Replacements at a helical binder's interface with a ferredoxin-type domain

The surface covered by the binder is a shallow, largely greasy depression on the target, built from several helices and the loops beside them. Its middle is lined with aromatic, methionine and alanine side chains, one edge carries acidic groups, and the opposite edge is more polar. The target is a 4Fe-4S ferredoxin-type domain-containing protein from Dehalococcoidia, of a family whose cysteines typically hold iron-sulfur clusters. The binder is a small protein of 66 residues, made of helices.

Target sequence: MKEIINDTKDRCSLCKKCVGVCRKTVGREAISYVEDENGNGSIIFDFDKCVVCGSCAYICADNAIIIEDIGDTRVMVTPSGRKEFKLKQCTKCGYYWAPEQQIKFMSEQADLPLSAFELCPDCR

Starting binder sequence: GFKEWLKRILAAAKDEEKLEEVLEEAWEELGEEAYVVFENAIMLLQVLGEPGAVKTVKSFIRRKKQ

Modelled complex:
């Protein structure tokens, strides 16, 4: 039996490393820290701003950012919710290998055309 | 920043000694956040067909995690 995990709030120590790496290192503001009126903190993901680079998962010591590929979808589960991102299909072998949002972001960062990302690493 | 580190890594892709220097500089400046740069650089190096550079970056990550 497979259970759908909708968030990882229980794992998160609120260390804010993910907020820092997303804003300062990657240059996105997809992750924020907020406090309620009683001083209770939360880590909030704005998935519309996310480029699925995986940076927050790499830095998280609590394993509170889970990234898995299921079929044609990359699933991200975070302290504030779950999001599915569409994977690019390799035009040669048909495997789903990288999120479309990540490809767009990396194309911009490296000044490469989107056509450079048509093939997965194994087909190059 | 992230973009500048990625560009420096790509520019050094064909020169193992220069690449090692860039990776060490990133490690010294960013500490563990450098892993973010390194993992994303691997994607670009694979797209560009630089398997030697991919091996170098992966080896560097392993050495720092020890």
């Amino acid at each position: 039996m497979k259970e759908i995990i909708n968030d990882t709030k229980d794992r998160c120590s609120l260390c804010k490393k993910c907020v820092g790496v997303c804003r300062k290192t990657v240059g996105r503001e997809a992750i924020s820290y907020v406090e309620d009126e009683n001083g209770n903190g939360s880590i909030i993901f704005d998935f519309d701003k996310c480029v699925v680079c995986g940076s927050c998962a790499y830095i998280c010591a609590d394993n509170a950012i889970i990234i898995e590929d299921i079929g044609d979808t990359r699933v991200m589960v975070t302290p504030s919710g779950r999001k599915e991102f569409k994977l690019k299909q390799c035009t040669k072998c048909g495997y789903y290998w990288a999120p479309e949002q990540q490809i767009k972001f990396m194309s911009e960062q490296a000044d490469l055309p989107l056509s450079a990302f048509e093939l997965c690493p194994d087909c190059r | 920043g992230f973009k500048e580190w990625l560009k420096r890594i790509l520019a050094a892709a064909k020169d193992e000694e220069k690449l090692e220097e860039v990776l060490e500089e990133a490690w010294e400046e960013l500490g563990e956040e450098a892993y973010v740069v390194f993992e994303n650089a691997i994607m670009l190096l694979q797209v560009l067909g630089e398997p030697g550079a991919v091996k170098t970056v992966k080896s560097f990550i392993r050495r720092k995690k020890q």

Structures and outcomes alike are computed by a structure prediction model, not measured, and real binding may differ.

In the starting design, helices 1 and 3 of the binder make the contacts. At the centre, binder Met43 lies against target Trp97, Gln102 and Phe117, while binder Leu44 sits among Met106, Ala110 and Phe117. Further along helix 3, Val47 meets Ala116, Phe117 and Arg124, and its backbone hydrogen-bonds to Arg124. On helix 1, Phe2 covers Thr25, Val26 and Phe105, and Lys7 forms a salt bridge with Asp111. Each round below applies its replacements to the incumbent, the best design so far.

The first round tests Leu10→Trp + Gln46→Ala. Leu10, on helix 1, only grazes target Ala110, whereas Gln46, on helix 3, rests on Pro121. The pair is disfavored by the calculation, and the incumbent stays. The model finds no binding pose it can trust, so the new contacts are unknown. One possible reason is that alanine is too short to cover Pro121 as glutamine does, though the bulky tryptophan may matter as much.

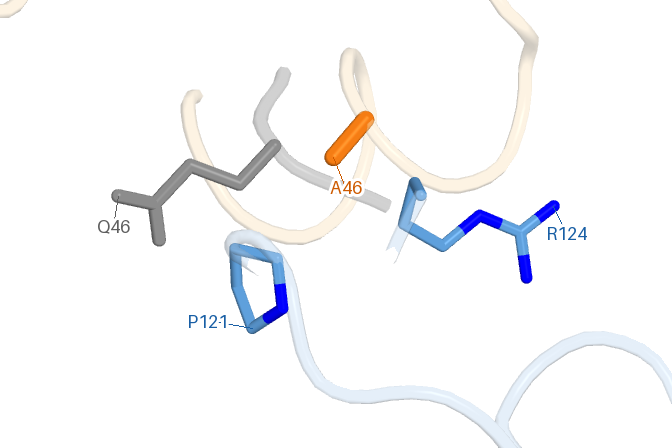
Close-up of Gln46→Ala near target Pro121 and Arg124, with the old side chain in gray, the new one in orange and the target's residues in blue. Throughout, dashed lines are the polar contacts of just the one model drawn; only those that persist from model to model count as bonds in the text.

The second round combines Lys3→Gly + Leu44→Lys. Lys3 lies along target Gln109 at the rim, and Leu44 is buried against Met106, Ala110 and Phe117. By the score the variant is inferior to the incumbent, which is kept. Again no reliable placement emerges. A likely reason is that lysine brings a positive charge into a pocket lined by nonpolar side chains, but the loss of the Lys3 side chain is not separated from this.

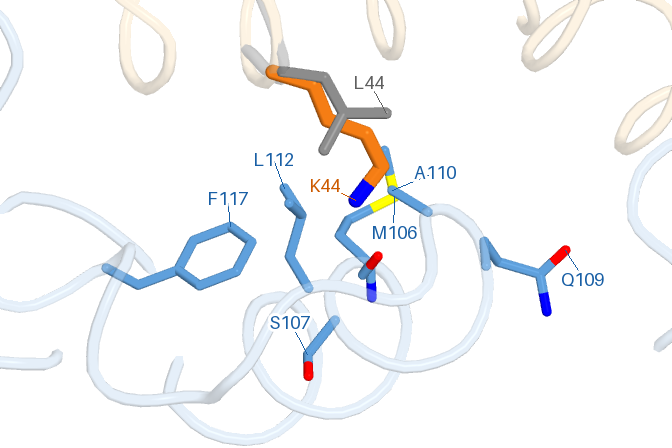
Close-up of Leu44→Lys, with the variant laid onto the earlier design's pose, near target Met106, Ala110 and Phe117.

In the third round the replacements are Lys3→Pro + Glu32→Ala. Lys3 has the same contact with Gln109, while Glu32, on helix 3, comes only marginally close to target Ile59. Predicted affinity decreases, and neither change is carried forward. The modelled complex is too uncertain to read contacts from. Proline fits poorly within most helices and lacks lysine's long charged chain, which may be the cause, since Glu32 has little contact to lose.

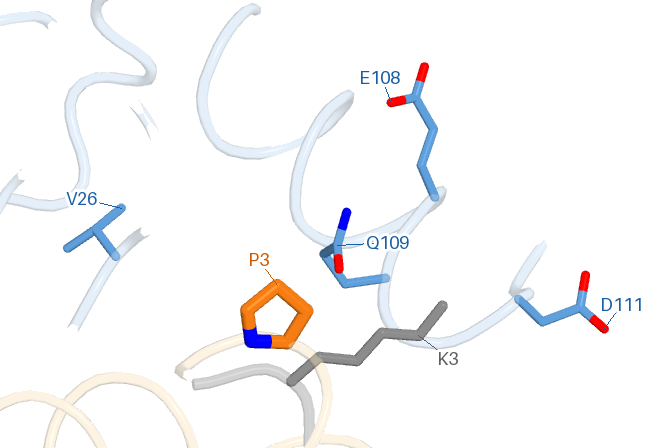
Close-up of Lys3→Pro near target Val26, Glu108, Gln109 and Asp111.

The fourth round pairs Val37→Asp + Leu44→Met. Val37, on helix 3, lightly brushes target Thr25; Leu44 still fills its place between Met106, Ala110 and Phe117. The calculation disfavors the pair, leaving the incumbent unchanged. No pose is well enough defined to show what methionine touches. Methionine is also nonpolar, so polarity cannot explain a fault at position 44; its different shape, or the new negative charge at position 37, may be responsible.

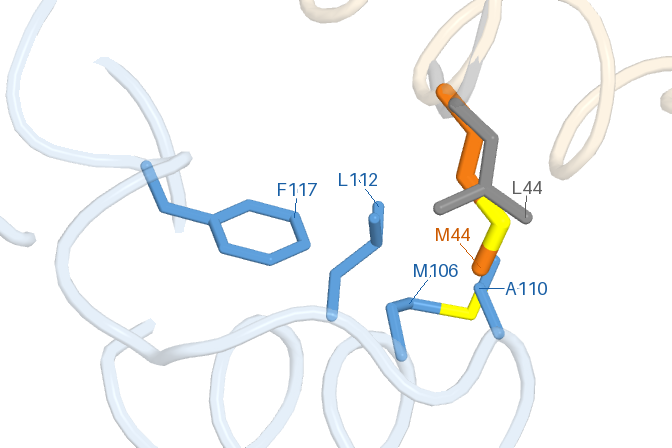
Close-up of Leu44→Met, with the variant laid onto the earlier design's pose, near target Met106, Ala110 and Phe117.

The fifth round makes two changes on helix 3, Glu39→Ala + Val47→Ile. Glu39 lies against target Tyr58, and Val47 packs against Ala116, Phe117 and Arg124 while its backbone bonds to Arg124. The result is inferior by the score, and the incumbent stands. With no trustworthy pose, the contacts cannot assign the loss. Alanine probably gives up most of the cover over Tyr58, although the extra carbon of isoleucine could equally disturb a close fit.

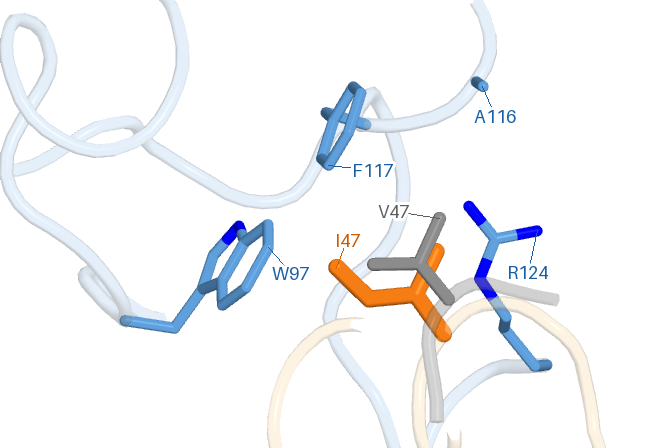
Close-up of Val47→Ile near target Trp97, Ala116, Phe117 and Arg124.

Next come Lys3→Arg + Met43→Thr. Lys3 contacts Gln109, and Met43 occupies the centre beside Trp97, Gln102 and Phe117. Predicted affinity falls relative to the incumbent, which is retained. The model does not settle on an arrangement of the two chains. Threonine is shorter and more polar than methionine and presumably fills the central pocket less well; arginine keeps the positive charge at position 3, so a loss of charge there is not the explanation.

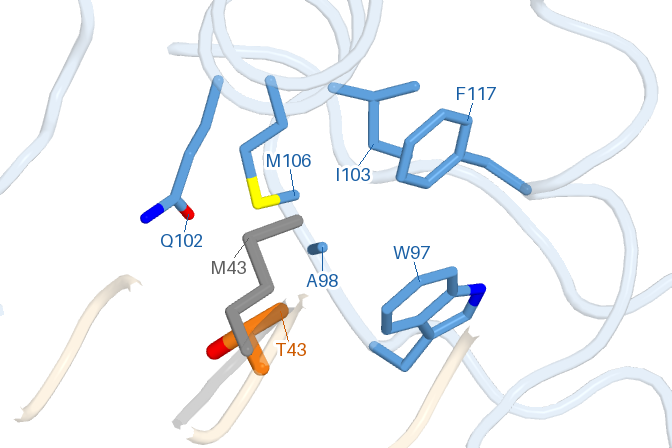
Close-up of Met43→Thr near target Trp97, Gln102, Met106 and Phe117.

The seventh round returns to the centre with Phe2→Met + Met43→Phe. Phe2 touches Thr25, Val26 and Phe105 and shares a backbone-to-backbone hydrogen bond with Thr25; Met43 has the contacts just described. The pair is strongly favored by the calculation, and both replacements enter the incumbent. Phe43 now reaches Trp97, Ala98, Gln102, Met106 and Phe117. Met2 keeps Thr25 and Val26 but loses Phe105 and the backbone bond. Elsewhere, the backbone of Lys3 bonds to Gln109, Leu6 packs against Gln109, and Tyr35 meets Tyr58, while Val47 leaves Ala116. The likely reason is that a broad aromatic ring fills this nonpolar, partly aromatic pocket better than methionine, though the change at position 2 is not tested apart from it.

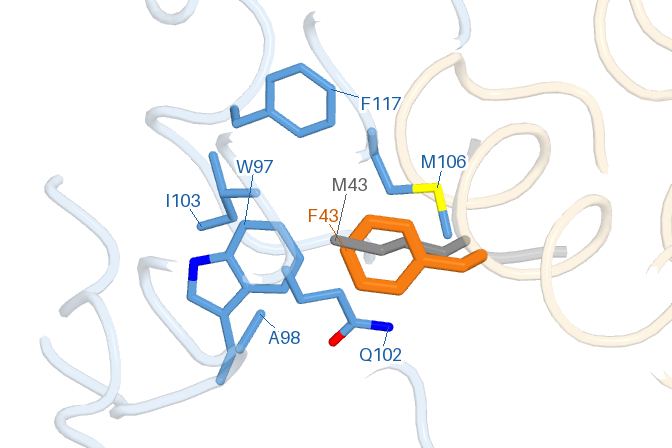
Close-up of Met43→Phe near target Trp97, Ala98, Gln102, Met106 and Phe117.

From this new incumbent, the eighth round tests Leu6→Ile + Glu39→Arg. Leu6, on helix 1, packs against Gln109, and Glu39 covers Tyr58. Predicted affinity increases plainly, and both replacements are carried forward. Ile6 now only skims Gln109, Arg39 still lies on Tyr58, and Leu10 gains contact with Ala110. These modest shifts do not fully explain the gain. Arginine's long, positively charged chain may suit the face of an aromatic ring better than glutamate's, but the two replacements are not separated.

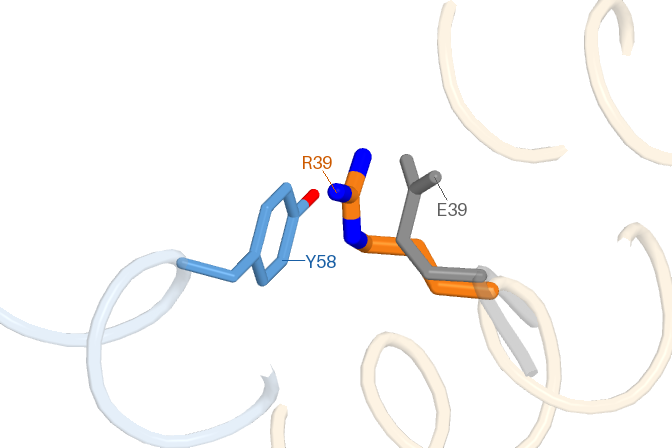
Close-up of Glu39→Arg near target Tyr58.

The ninth round applies Asn40→Gln + Ala53→Gly. Asn40, on helix 3, hydrogen-bonds to target Ser55 and packs against Met106; Ala53, on helix 4, has no steady contact with the target. The variant is inferior by the score, and the incumbent remains. Gln40 keeps Met106 but loses the bond to Ser55. Met2 also loses Val26, and Lys7 and Leu10 lose Ala110. Glutamine has the same amide group on a longer chain, so length, not polarity, is the probable difficulty at position 40.

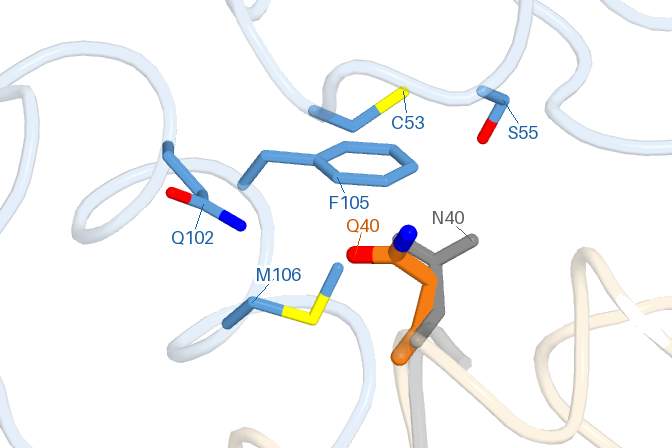
Close-up of Asn40→Gln near target Ser55 and Met106.

The tenth round joins Lys3→Pro + Asn40→Arg. In the incumbent, the side chain of Lys3 hydrogen-bonds to the backbone of Glu108, packs on Gln109 and forms a salt bridge with Asp111. Asn40 holds its bond to Ser55 and its contact with Met106. The calculation disfavors this pair by a wide margin, so neither is kept. No dependable pose remains. Proline cannot supply the positive charge that pairs with Asp111, a probable cost, while the larger, charged Arg40 may add another.

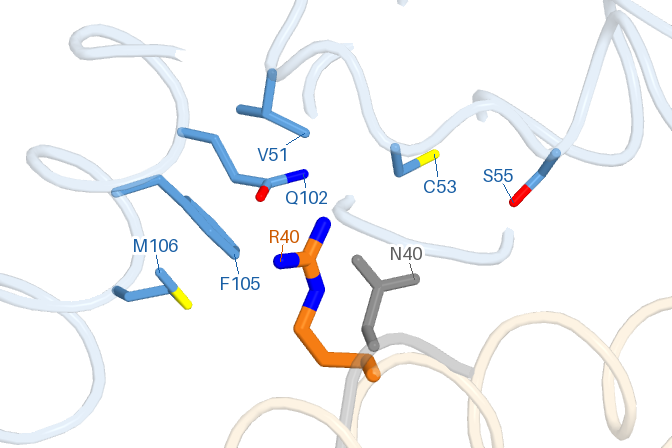
Close-up of Asn40→Arg near target Ser55 and Met106.

In the eleventh round the changes are Val36→Asn + Lys65→Met. Val36, on helix 3, packs against Val21, Thr25 and Ser55, and Lys65, on helix 4, hydrogen-bonds to Tyr58. Predicted affinity drops sharply, and the incumbent is unchanged. The complex is not resolved with any confidence. Asparagine puts a polar amide where valine offers a nonpolar surface to Val21, and methionine cannot replace lysine's hydrogen bond; either could contribute.

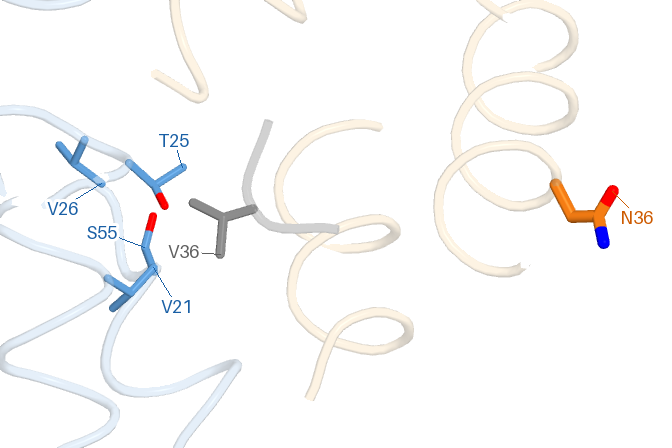
Close-up of Val36→Asn, with the variant laid onto the earlier design's pose, near target Val21, Thr25 and Ser55.

The next round sets Asn40→Glu + Val47→Phe on helix 3. Asn40 is bonded to Ser55 and touches Met106, while Val47 packs against Trp97 and Phe117 and bonds through its backbone to Arg124. The outcome is far inferior by the score, and both residues revert. The model gives no firm position for the new side chains. Phenylalanine is much larger than valine and may crowd this part of the pocket, but the negative charge placed at position 40 is an equal suspect.

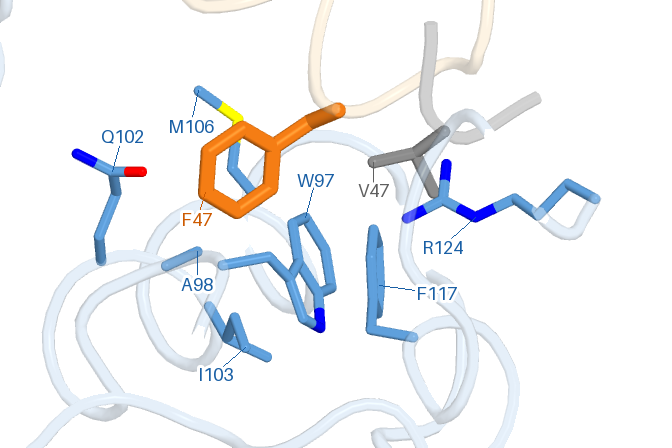
Close-up of Val47→Phe near target Trp97, Phe117 and Arg124.

The thirteenth round examines Phe43→Tyr + Ile61→Arg. Phe43 touches Trp97, Ala98, Gln102, Met106 and Phe117; Ile61, on helix 4, barely reaches Tyr58. Predicted affinity decreases, and the incumbent holds. Tyr43 keeps Trp97 and Met106 and gains Pro121, but loses Ala98, Gln102 and Phe117, while Arg61 has no steady contact. Met2 gains a backbone-to-backbone bond with Thr25, Val47 reaches Pro121 and Leu48 reaches Phe117; against this, Lys7 leaves Ala110, Val36 leaves Ser55 and Asn40 leaves Met106. The hydroxyl group is probably unwelcome in so nonpolar a pocket.

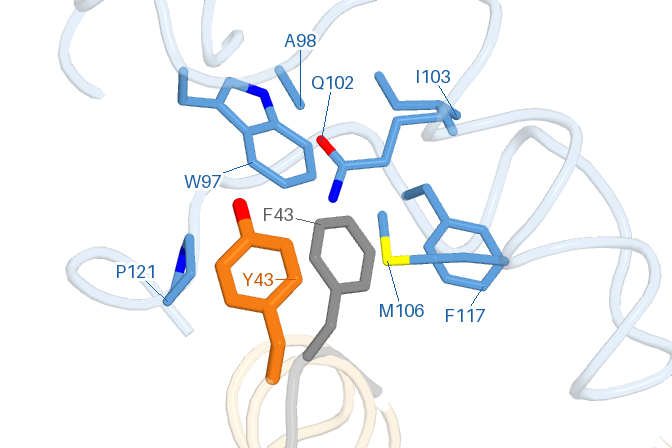
Close-up of Phe43→Tyr near target Trp97, Ala98, Gln102, Met106, Phe117 and Pro121.

The following round alters two neighbours, Phe43→His + Leu44→Met. Phe43 has the five contacts listed above, and Leu44 packs against Met106, Ala110 and Phe117. The pair is heavily disfavored by the calculation and is dropped. No credible pose is available for comparison. Histidine has a smaller and more polar ring than phenylalanine, which plausibly weakens the central packing, though methionine at position 44 may share the blame.

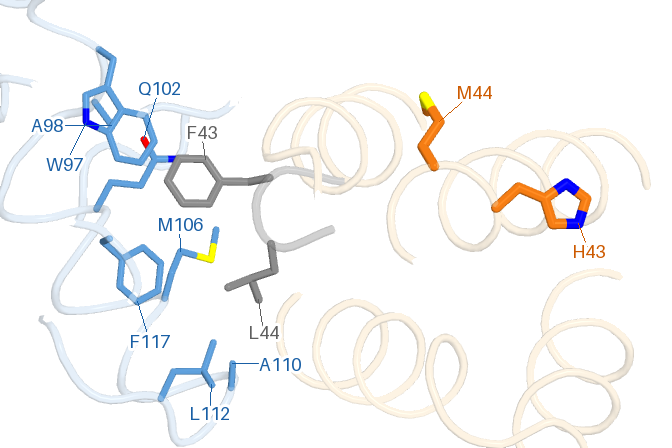
Close-up of Phe43→His and Leu44→Met, with the variant laid onto the earlier design's pose, near target Trp97, Met106, Ala110 and Phe117.

The fifteenth round brings Arg39→Trp + Phe43→Met. Arg39 lies over Tyr58, and Phe43 fills the central pocket. Predicted affinity falls steeply, so the incumbent keeps both residues. The binding arrangement is again left undetermined. Methionine lacks the aromatic ring that contacts Trp97 and Phe117, a likely loss, but the effect of tryptophan at position 39 cannot be told apart from it.

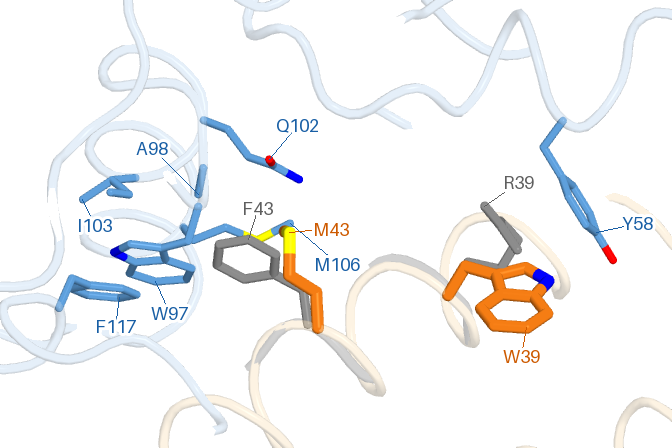
Close-up of Phe43→Met and Arg39→Trp near target Tyr58, Trp97, Gln102 and Phe117, with the variant laid onto the earlier design's pose.

Another round at the same neighbours uses Phe43→Trp + Leu44→Val. The old residues have the contacts already given, with Met106 and Phe117 shared between them. The combination is far inferior by the score and is not adopted. Trp43 retains only Gln102, and Val44 only Met106. Ile6 gains Ala110, but Met2 loses Val26 and Lys7 loses Ala110. Tryptophan is probably too large for the space that phenylalanine fills, while valine is shorter than leucine.

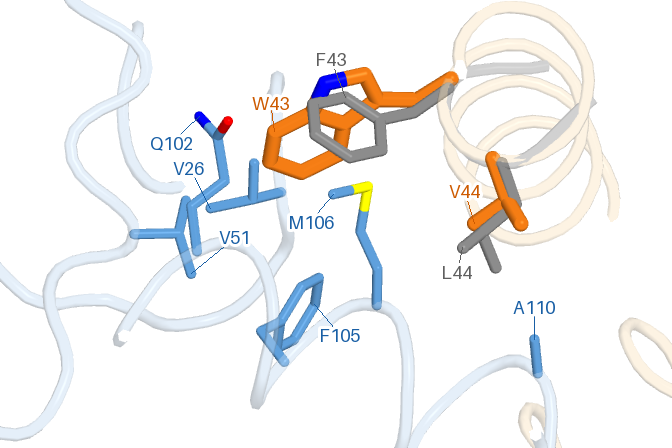
Close-up of Phe43→Trp and Leu44→Val, with the old binder laid onto the new pose, near target Gln102, Met106 and Ala110.

The seventeenth round tries Tyr35→Met + Leu44→Gln. Tyr35, on helix 3, packs against Tyr58, and Leu44 contacts Met106, Ala110 and Phe117. The calculation strongly disfavors the pair, and the incumbent persists. Met35 still touches Tyr58, but Gln44 keeps only Met106. The whole pose shifts: Met2 loses Phe105, and Lys3 loses both its bond to the Glu108 backbone and its packing on Gln109. A polar amide in the greasy pocket is the likelier source of trouble, given that Met35 keeps its contact.

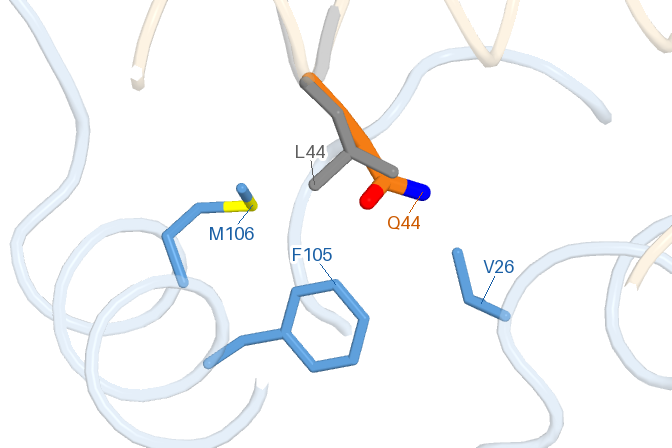
Close-up of Leu44→Gln, with the old binder laid onto the new pose, near target Val26, Phe105 and Met106.

The eighteenth round tests Leu10→Phe + Glu33→Val. Leu10 packs on Ala110, and Glu33, on helix 3, only grazes Thr25. Predicted affinity decreases greatly, and the incumbent stays as it was. Val33 packs on Thr25, but Phe10 hardly meets Ala110, Lys3 loses its bond to the Glu108 backbone, and Lys7 loses Ala110. Phenylalanine may be too bulky beside helix 1's neighbours, yet these contacts only partly account for so large a drop.

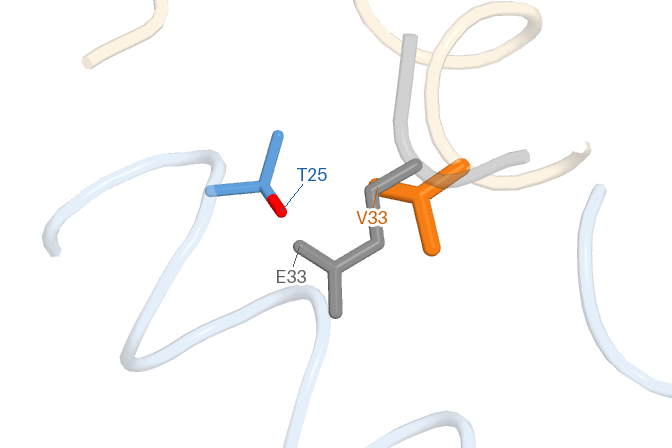
Close-up of Glu33→Val near target Thr25.

The best design overall is therefore the incumbent reached in the eighth round. It differs from the start by Phe2→Met, Leu6→Ile, Glu39→Arg and Met43→Phe, is far superior to it by the score, and has a confidently predicted interface.

Final binder sequence: GMKEWIKRILAAAKDEEKLEEVLEEAWEELGEEAYVVFRNAIFLLQVLGEPGAVKTVKSFIRRKKQ

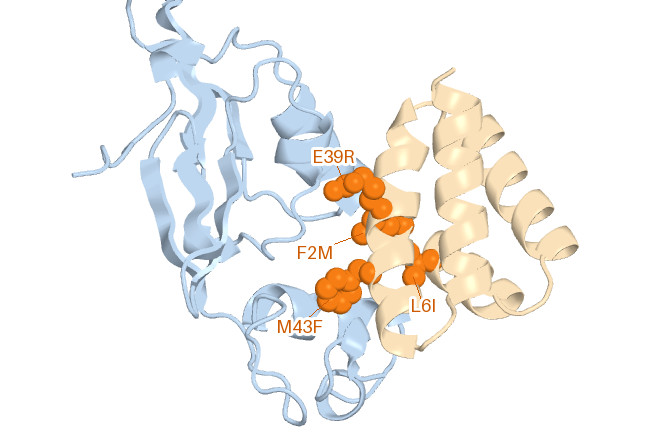
The whole final complex, with the target in pale blue, the binder in pale orange and the side chains that differ from the start as orange spheres.

What the predictions favor on this target is, above all, a well-filled nonpolar centre. Binder position 43 faces Trp97, Ala98, Gln102, Met106 and Phe117, and phenylalanine is the best residue found there; threonine, methionine, histidine, tyrosine and tryptophan all appear in disfavored pairs. Position 44 favors leucine against Met106, Ala110 and Phe117, with lysine, glutamine, valine and methionine all faring worse in combination. Valine at position 47 seems similarly suited, since neither isoleucine nor phenylalanine comes out ahead.

Around this centre, the needs are more specific. Position 40 favors asparagine, which bonds to Ser55 and touches Met106; glutamine, arginine and glutamate all do worse, and the glutamine case is the clearest because its partner change lies away from the target. Position 3 favors lysine near Glu108, Gln109 and Asp111, and Lys7 also pairs with Asp111. Glycine, proline and arginine at position 3 all belong to losing pairs, so positive charge alone may not suffice. Position 36 appears to want a small nonpolar side chain, and position 39 a long one over Tyr58, with arginine the best found. Leucine at position 10 is preferable to the larger aromatics tried.

The things to avoid are charged or polar groups in the central pocket, side chains too large for it, and proline at position 3. Because every round changes two residues, these remain predicted tendencies, not isolated effects.